# Fitting a nanobody to a bacterial core-binding domain

The target is a core-binding (CB) domain-containing protein from Bacteria, and the sequence shown may be one domain of it.

Target sequence: MRAFRSDVLGFDAWCRGRGEQTVPARPEAIAAFLKDRGEKGAAPTWLARRKASLAKLHRLCRLPDPTVDDLVKLTLAALRREKGVAQKQAQP

The binder is a nanobody, a single antibody domain that usually meets its target through three loops, CDR1, CDR2 and CDR3.

Starting nanobody: QVQLVESGGGLVQPRGSLRLSCAASGFTDIILIMSWYRQAPGKEREMVSTIYLLSGYTNYSDSVKGRFTISRDNAKNTVYLHMNSLKPEDTAVYYCNAKDFGGSPWGQGTQVTVSS

Predicted starting complex, target first:
């Protein structure tokens, strides 16, 4: 429960600075959150846990799960790819 | 666990107004949502209004939009249902429901009767 609560409150704090709703969350807000944290160094496993916690939040609230949206999936996939490229010196 | 106490129900004339209250106590964590439901005789319990306490976002059933307003008093950990333009069809037992991170308790209900 502590990890889930912390993940929800962390996303809530991020949303407050941007005029977004923590719940129901827009897929665009979740994607932007993951991108922002990923660009600031969050590991893919960290990002995946936050996505899972937001999915659980919506399930608890009896709302459709916004994290299944392709925008969220593609954002997370792109962040995983970027971190792999950064470990292997990428070429144009 | 969260305990919910509804109050403010009663007998009211058509086109009248009424304010229901739901006071939450006994919880150890943040309440995520609070909702009003109602159940008329012979009908299933239906959602009336919900407030998402982290964001302040509100939602209403079509049958009450424009007539009912859900609000909260952060200082008292209480939500209200402001019911205006009441109709005989609004006659029901009104229930408060809350969800925190661990559970989803219900109140005992308060009767609203719109006489016509």
């Amino acid at each position: 429960m502590r990890a889930f609560r912390s993940d929800v409150l962390g996303f809530d704090a991020w949303c407050r600075g941007r005029g977004e709703q923590t719940v129901p969350a827009r897929p665009e807000a979740i994607a932007a959150f993951l991108k922002d944290r990923g660009e600031k160094g969050a590991a893919p496993t960290w990002l995946a846990r936050r996505k899972a916690s937001l999915a659980k939040l919506h399930r608890l609230c009896r709302l459709p799960d916004p994290t299944v949206d392709d925008l969220v999936k593609l954002t997370l996939a792109a962040l995983r790819r970027e971190k792999g490229v950064a470990q292997k010196q990428a070429q144009p | 666990q969260v305990q919910l106490v509804e109050s403010g129900g009663g007998l009211v004339q058509p086109r009248g107004s009424l304010r229901l209250s739901c006071a939450a106590s006994g919880f150890t964590d943040i309440i995520l949502i609070m909702s009003w439901y109602r159940q008329a005789p012979g009908k299933e319990r239906e959602m009336v209004s919900t407030i998402y306490l982290l964001s302040g976002y509100t939602n209403y059933s079509d049958s009450v939009k424009g007539r009912f307003t859900i609000s909260r008093d952060n200082a008292k950990n209480t939500v209200y249902l402001h019911m205006n333009s009441l109709k005989p069809e609004d006659t029901a037992v009104y229930y408060c429901n809350a969800k925190d991170f661990g559970g989803s308790p219900w109140g005992q209900g308060t009767q609203v009767t719109v006489s016509s």

Residues are numbered sequentially along each chain as shown, so the nanobody numbers may differ from standard antibody schemes.

## The site

The nanobody sits on a patch of the target that mixes grease and charge. The greasy part includes target residues Phe4, Val8, Leu9, Leu57, Leu60, Cys61 and Leu63, with Val23 and Pro24 on a nearby loop. Around them lie the target's arginines, Arg5, Arg16 and Arg62, and one acid, Asp12.

In the starting design, CDR1 offers Asp29, which forms a salt bridge with Arg5, along with Ile30 on Leu9 and Leu32 on Leu57. From CDR2, Tyr52 covers Val23 and Leu63, Leu54 lies against Asp12 and Thr22, Ser55 hydrogen-bonds to the backbone of Val23, and Tyr57 rests on Gln21 and Pro24. CDR3 supplies Lys99 against Leu60 and Phe101 in the cluster of Met1, Phe4, Arg5 and Val8.

Both the structures and the verdicts below come from computer prediction; nothing here has been measured in a lab. Each round changes one or more binder residues in the best design so far, the incumbent.

## Leu60, Val23 and Cys61

Round 1 makes the substitution Lys99 to Arg in CDR3. It is predicted to be harmless, with no real gain either, so the incumbent stays. Lys99 packs against the target's Leu60 with its positive charge close to Arg62. Arg99 keeps both features and adds a hydrogen bond to the backbone of Leu60. The two side chains are both long and positively charged, which probably explains why so little changes.

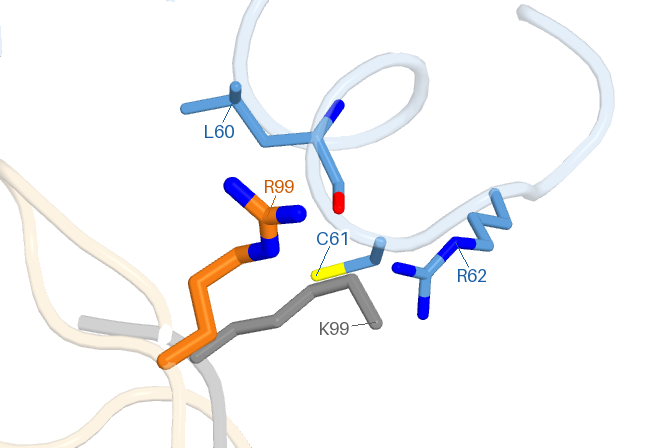
Lys99 to Arg beside target residues Leu60, Cys61 and Arg62, with the old side chain in gray, the new one in orange and the target's residues in blue. Each close-up shows one of several predicted models, with close polar atoms joined by dashes; the text follows the consensus of the predictions, so the two can differ.

Round 2 turns to CDR2 with Ser55 to Leu. The variant is predicted to bind far more weakly, and the incumbent stays. Ser55 is small and polar, touching Gln21 and hydrogen-bonding to the backbone of Val23. For Leu55 the model gives no pose reliable enough to read contacts from. The likely problem is that a leucine side chain cannot form that hydrogen bond.

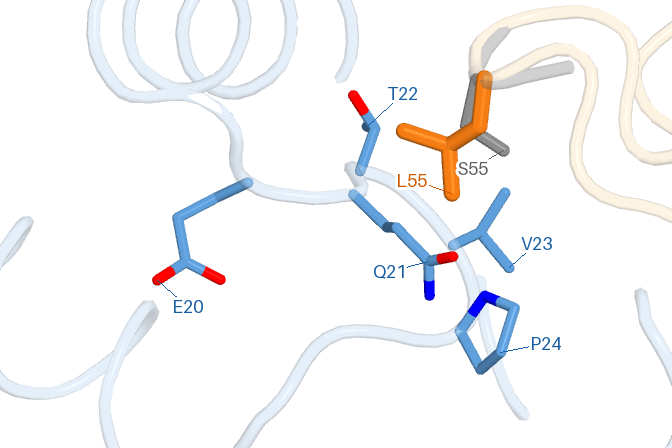
Ser55 to Leu, laid onto the earlier design's pose, near target residues Glu20, Gln21, Thr22, Val23 and Pro24.

Round 3 trims a CDR1 residue: Ile33 to Ala. This substitution is predicted to be very helpful, and the design carrying Ala33 becomes the incumbent. Ile33 makes only marginal contact with the target's Cys61, and Ala33 makes no steady contact at all. Meanwhile Asp29 now packs on Arg5 as well as pairing with its charge, and Lys99 reaches Cys61. Perhaps the smaller side chain lets its neighbours settle better, but the contacts only hint at this.

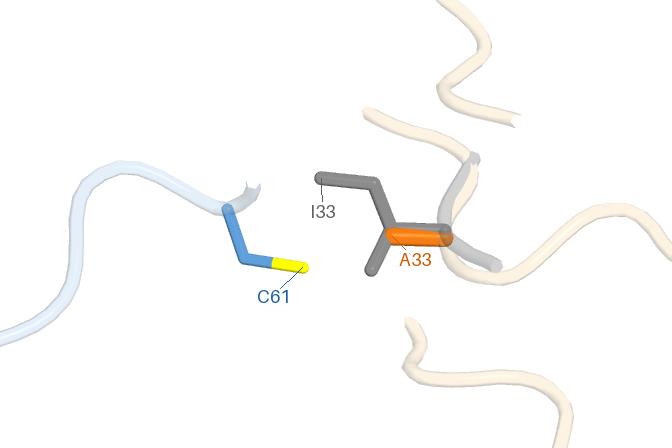
Ile33 to Ala near target residue Cys61.

## The arginines and the Pro24 loop

Round 4 adds two acids to CDR3, Gly102 to Asp and Ser104 to Asp. Together they are predicted to leave binding about where it was, and neither is carried forward. Gly102 has only slight contact with Met1, and Ser104 has no steady contact. Their replacements each gain a salt bridge, Asp102 with the target's Arg2 and Asp104 with Arg62, while Lys99 loses its packing on Cys61. Acids suit arginines, yet here the new charge pairs bring no predicted net gain.

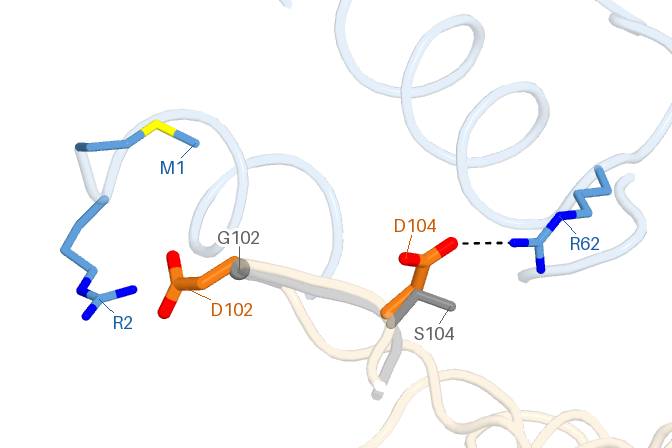
Gly102 to Asp and Ser104 to Asp near target residues Met1, Arg2 and Arg62.

Round 5 replaces an aromatic residue in CDR2, Tyr57 to Lys. The change is predicted to be harmful, so Tyr57 stays. Lys57 still packs on the target's Gln21 and Pro24, as Tyr57 does, but elsewhere the backbone of Leu54 loses its hydrogen bond to Arg16. A charged side chain is probably a poorer partner for nonpolar Pro24 than an uncharged one.

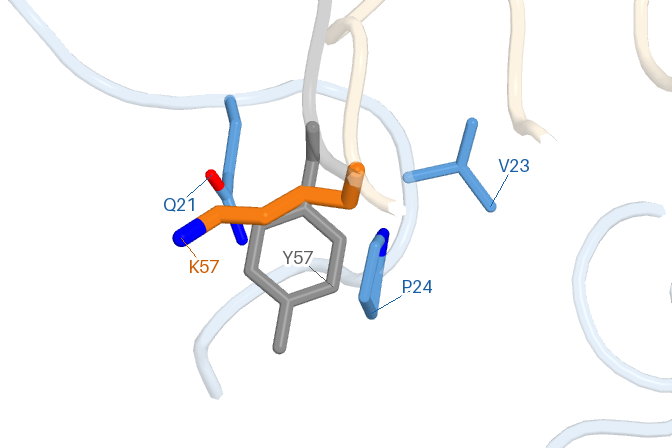
Tyr57 to Lys near target residues Gln21, Val23 and Pro24.

Round 6 pairs Asp29 to Gln in CDR1 with Gly102 to Thr in CDR3. The pair is predicted to bind more weakly, and the incumbent is unchanged. Asp29 has both packing and a salt bridge with the target's Arg5, whereas Gln29 retains only a faint contact there. Thr102 finds no steady contact in place of Gly102's slight one with Met1. Losing the negative charge opposite Arg5 is a plausible cause, although the round does not separate the two changes.

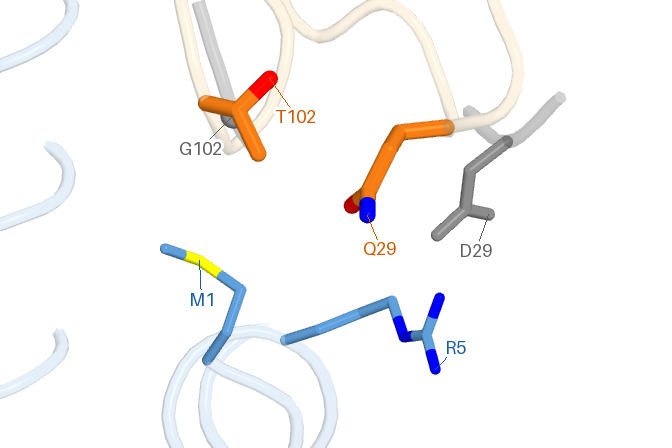
Asp29 to Gln and Gly102 to Thr near target residues Met1 and Arg5.

Round 7 alters two CDR2 tyrosines, Tyr52 to Asn and Tyr57 to Ser. Predicted binding falls sharply, and both tyrosines remain. In the incumbent, Tyr52 packs on the target's Val23, Cys61 and Leu63, while Tyr57 covers Gln21 and Pro24. The variant has no trustworthy pose, so its own contacts cannot be described. Two smaller, more polar side chains probably cover this largely nonpolar surface less well, but the blame cannot be divided between them.

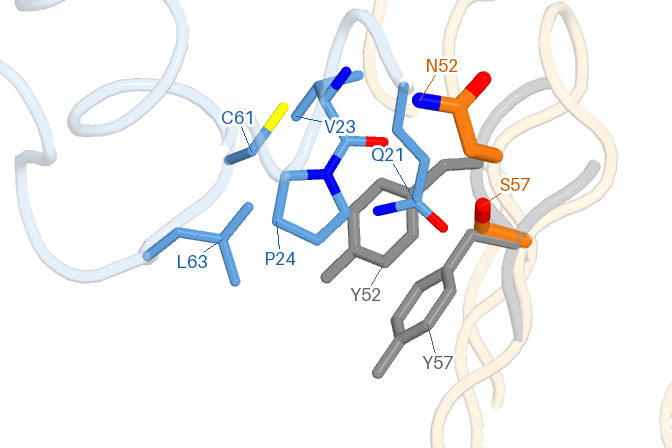
Tyr52 to Asn and Tyr57 to Ser, laid onto the earlier design's pose, near target residues Gln21, Val23, Pro24, Cys61 and Leu63.

## From Arg2 to Leu9 and Pro24

Round 8 combines two CDR3 substitutions, Lys99 to Arg and Gly102 to Asp. The combination is predicted to be helpful, and the design with Arg99 and Asp102 becomes the incumbent. Arg99 keeps its packing on the target's Leu60 but gives up Cys61, and it is no longer listed as crowding the like charge of Arg62. Asp102 forms a salt bridge with Arg2, where Gly102 barely met Met1. That added charge pair may help, but the gain belongs to the pair of edits as far as the evidence goes.

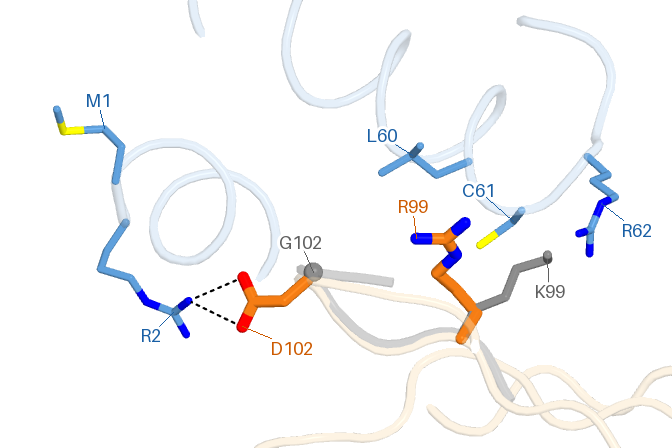
Lys99 to Arg and Gly102 to Asp near target residues Met1, Arg2, Leu60, Cys61 and Arg62.

Round 9 tests Ile30 to Tyr in CDR1. On its own, this substitution is predicted to be severely harmful, and Ile30 stays. Both Ile30 and Tyr30 pack on the target's Leu9, so the listed contacts do not explain the drop. Tyrosine is larger and more polar than isoleucine, and either difference could matter.

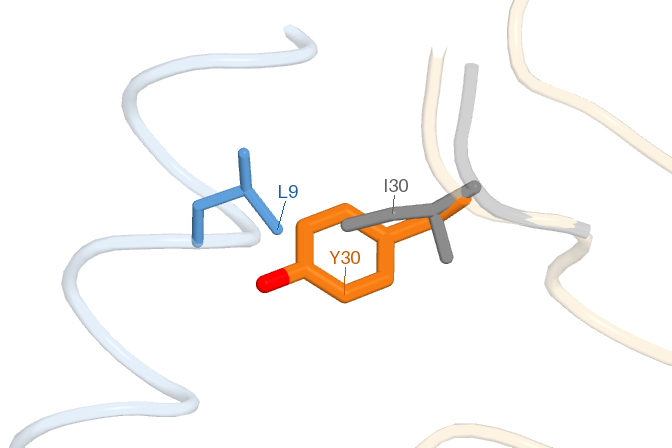
Ile30 to Tyr near target residue Leu9.

Round 10 brings three substitutions, Tyr57 to Val in CDR2 with Gly103 to Ser and Ser104 to Asp in CDR3. The set is predicted to bind more tightly, and all three changes enter the incumbent. Val57 packs on the target's Gln21 and Pro24, where Tyr57 in the previous incumbent holds only Pro24. Ser103, like Gly103, has no steady contact, while Asp104 gains a salt bridge with Arg62. There are costs too: Tyr37 loses a hydrogen bond to Arg62, and Phe101 no longer packs on Leu9. Nonpolar valine plausibly suits Pro24, but no single edit can claim the improvement.

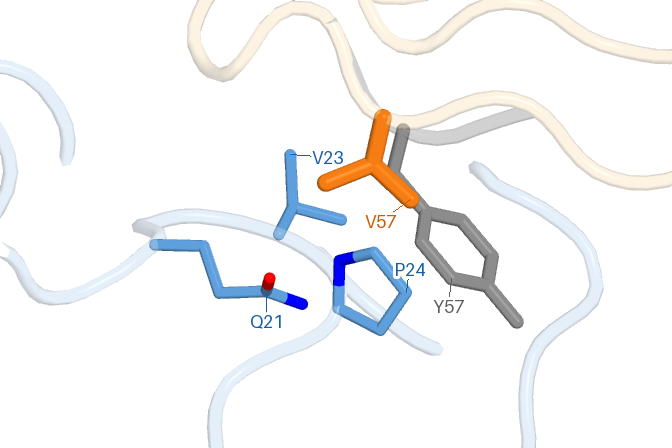
Tyr57 to Val near target residues Gln21, Val23 and Pro24.

## CDR3 against Leu60 and Arg62

Round 11 changes Leu54 to Phe in CDR2, and Arg99 to Gly and Phe101 to Leu in CDR3. Together they are predicted to weaken binding greatly, and none is kept. Before the change, Leu54 packs on Asp12, Arg99 packs on Leu60 and hydrogen-bonds to its backbone, and Phe101 packs on Phe4, Arg5 and Val8, all target residues. No dependable pose emerges for the variant. Glycine has no side chain to replace Arg99's contacts, which may contribute, but the three effects remain tangled.

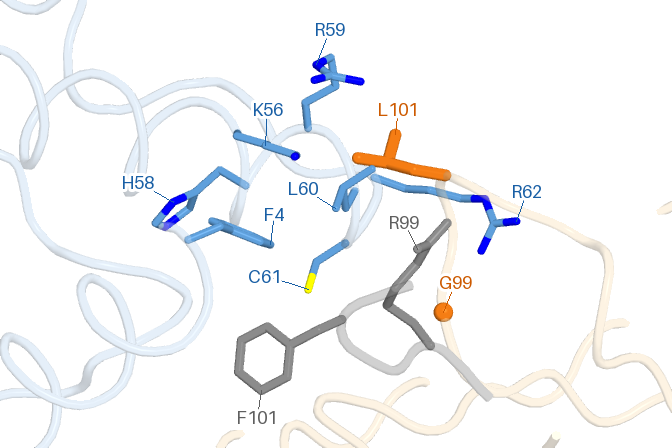
Arg99 to Gly and Phe101 to Leu, laid onto the earlier design's pose, near target residues Phe4, Lys56, His58, Arg59, Leu60, Cys61 and Arg62.

Round 12 makes one change in CDR3, Asn97 to Asp. It is predicted to be harmful, and Asn97 stays. Asn97 hydrogen-bonds to the target's Arg62, and Asp97 turns this into a salt bridge. Tyr37 also gains a hydrogen bond to Arg62, and Tyr52 gains Cys61. In exchange, Leu54 loses its packing on Asp12, and Arg99 leaves Leu60 to sit near the like charge of Arg62. The lesson seems to be that a stronger charge pair need not repay lost packing.

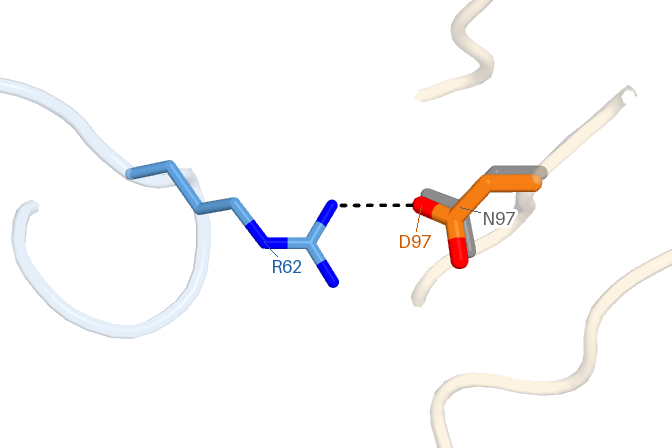
Asn97 to Asp near target residue Arg62.

## Asp29, Leu54 and their charged partners

Round 13 joins Asp29 to Ile in CDR1 with Phe101 to Leu and Asp102 to Thr in CDR3. The trio is predicted to bind far more weakly, leaving the incumbent in place. Ile29 packs on the target's Met1 and Arg5, and its backbone hydrogen-bonds to Arg5, but the salt bridge is gone. Leu101 touches Met1 and Phe4, losing Phe101's contacts with Arg5 and Val8, while Thr102 packs on Met1 just as Asp102 does. Leu32 and Tyr52 pick up new contacts, but Ile30 loses Leu9, Leu54 loses Asp12 and Ser55 loses its packing on Gln21. The missing charge opposite Arg5 is one likely factor among several.

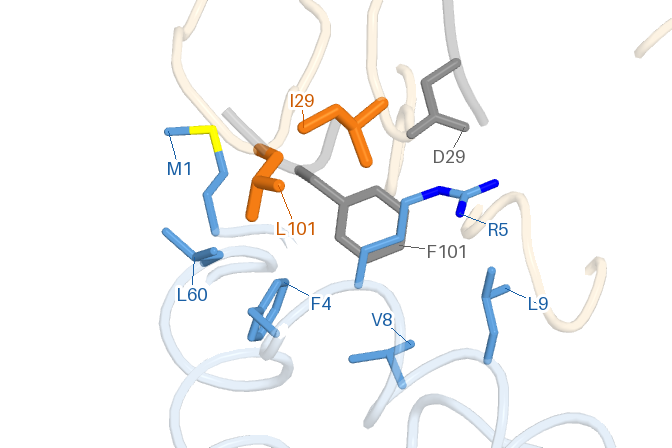
Asp29 to Ile and Phe101 to Leu near target residues Met1, Phe4, Arg5, Val8, Leu9 and Leu60.

Round 14 puts charge into CDR2 with Leu54 to Arg and Ser55 to Asp, and changes Arg99 to Lys in CDR3. As a set these are predicted to be harmful, and the incumbent holds. Arg54 gains a salt bridge with the target's Asp12 but also sits close to the like charge of Arg16. Asp55 has no steady contact, so Ser55's packing on Gln21 and hydrogen bond to the backbone of Val23 both vanish. Lys99 still packs on Leu60 and adds Cys61, but it loses Arg99's hydrogen bond. Repulsion from Arg16 may offset the new salt bridge, though the edits cannot be judged separately.

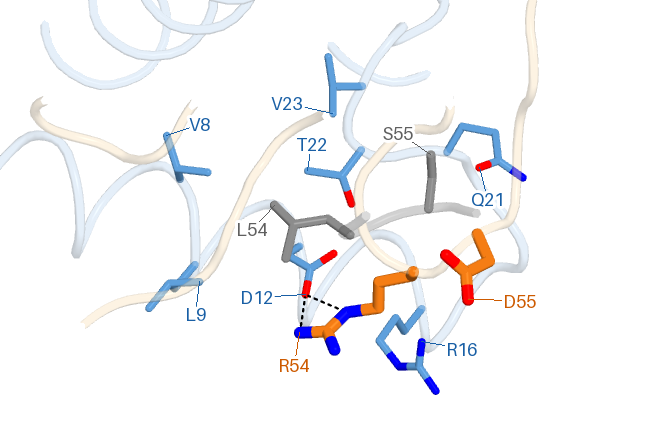
Leu54 to Arg and Ser55 to Asp near target residues Val8, Leu9, Asp12, Arg16, Gln21, Thr22 and Val23.

## Position 52 and the Val23 loop

Round 15 tries Asp29 to Ser, Tyr52 to Asn and Asp102 to Arg, one in each CDR. Predicted binding is much weaker, and nothing is carried forward. The incumbent's Asp29 pairs with the target's Arg5, Tyr52 packs on Val23, Pro24 and Leu63, and Asp102 packs on Met1. The model offers no convincing pose for the replacements. Two acids disappear from a site rich in arginines, which is a plausible part of the trouble, as is the loss of an aromatic side chain.

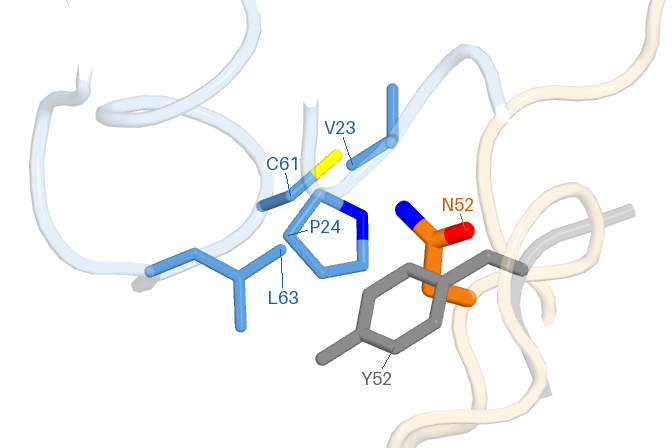
Tyr52 to Asn near target residues Val23, Pro24, Cys61 and Leu63.

Round 16 keeps an acid in CDR1 with Asp29 to Glu, alongside Tyr52 to Asn in CDR2. This pair, too, is predicted to be badly harmful, and the incumbent remains. Again there is no reliable pose to compare with Asp29's salt bridge or Tyr52's packing. Because Glu29 retains the negative charge, suspicion leans towards losing the tyrosine, but the extra length of glutamate could also matter.

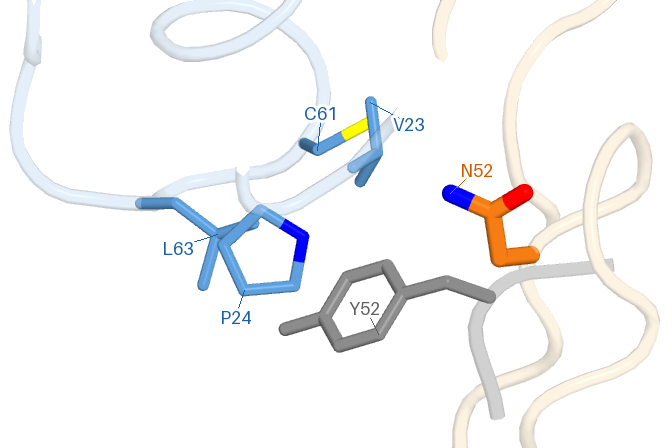
Tyr52 to Asn near target residues Val23, Pro24, Cys61 and Leu63.

Round 17 examines position 52 alone, with Tyr52 to Thr. The substitution is predicted to be harmful, and Tyr52 stays. Thr52 packs on the target's Val23 and hydrogen-bonds to its backbone, but it loses Pro24 and Leu63. Ser55 gains a hydrogen bond to the backbone of Thr22 and Phe101 gains Leu9, while Arg99 loses its hydrogen bond to the backbone of Leu60. Threonine is probably too small to cover what tyrosine covers.

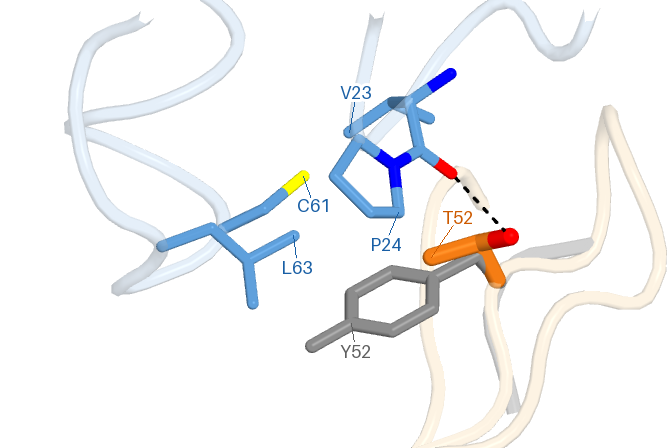
Tyr52 to Thr near target residues Val23, Pro24, Cys61 and Leu63.

## Leu32 and Leu54

Round 18 pairs Leu32 to Ile in CDR1 with Leu54 to Tyr in CDR2. The two are predicted to bind far more weakly together, and both leucines stay. Ile32 still packs on the target's Leu57, and Tyr54 keeps Asp12 while adding Leu9. The contacts therefore give no reason for the loss, and the round cannot say which substitution causes it.

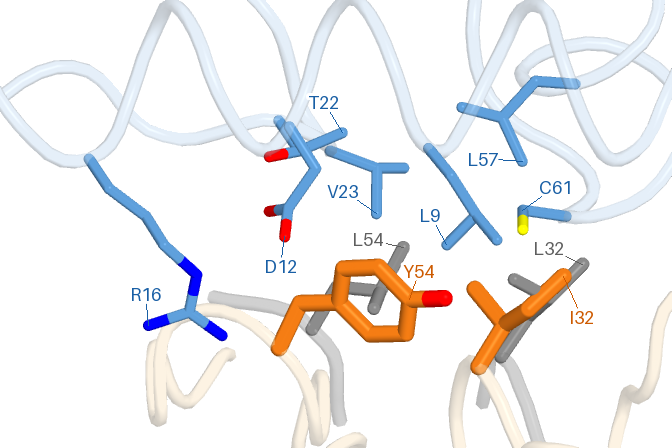
Leu32 to Ile and Leu54 to Tyr near target residues Leu9, Asp12, Arg16, Thr22, Val23, Leu57 and Cys61.

## The design that remains

The best design overall is the incumbent from round 10. It carries Ala33, Val57, Arg99, Asp102, Ser103 and Asp104, and it is predicted to bind far more tightly than the starting nanobody.

Final nanobody: QVQLVESGGGLVQPRGSLRLSCAASGFTDIILAMSWYRQAPGKEREMVSTIYLLSGVTNYSDSVKGRFTISRDNAKNTVYLHMNSLKPEDTAVYYCNARDFDSDPWGQGTQVTVSS

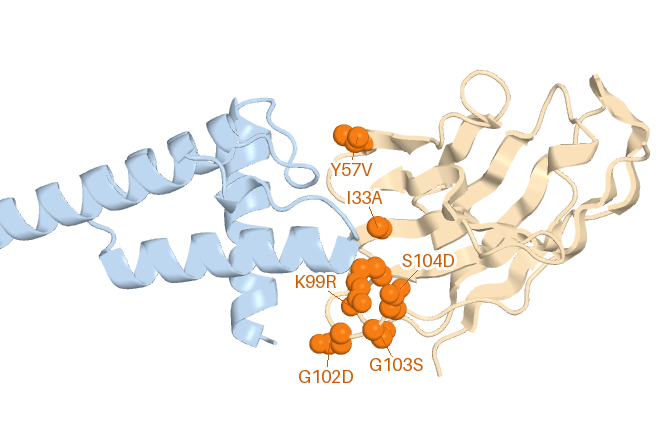
The whole final complex, with the target in pale blue, the binder in pale orange and the side chains that differ from the start as orange spheres.

## What this target wants from a binder

The predictions favor a nonpolar core with well-placed charge around it. At position 52, tyrosine looks valuable against Val23, Pro24 and Leu63: threonine alone is predicted to be worse, and asparagine appears only in combinations that fare badly. Ile30 suits Leu9, and tyrosine there is best avoided. Leu32, Leu54 and Phe101 also look worth keeping, but each was changed only alongside other residues, so their individual weight is unknown.

Small side chains matter too. Alanine at position 33 has the clearest support of any change, since it is strongly favored on its own. Ser55 fits its place by the Val23 backbone, where leucine is predicted to be very costly. At position 57, the predictions favor an uncharged side chain over lysine, and valine belongs to a successful set.

Near the arginines, an acid at position 29 is a sensible match for Arg5, although it was never tested alone. Asp102 and Asp104 sit in the best design, yet adding them together in round 4 changed little, so acids are no guaranteed gain. Asn97 is favored over aspartate even though it faces Arg62. At position 99, a long side chain that packs on Leu60 seems useful, with arginine and lysine nearly equal when compared directly in the starting design. The general advice is to protect the packing first, and to add charge only where it leaves that packing intact.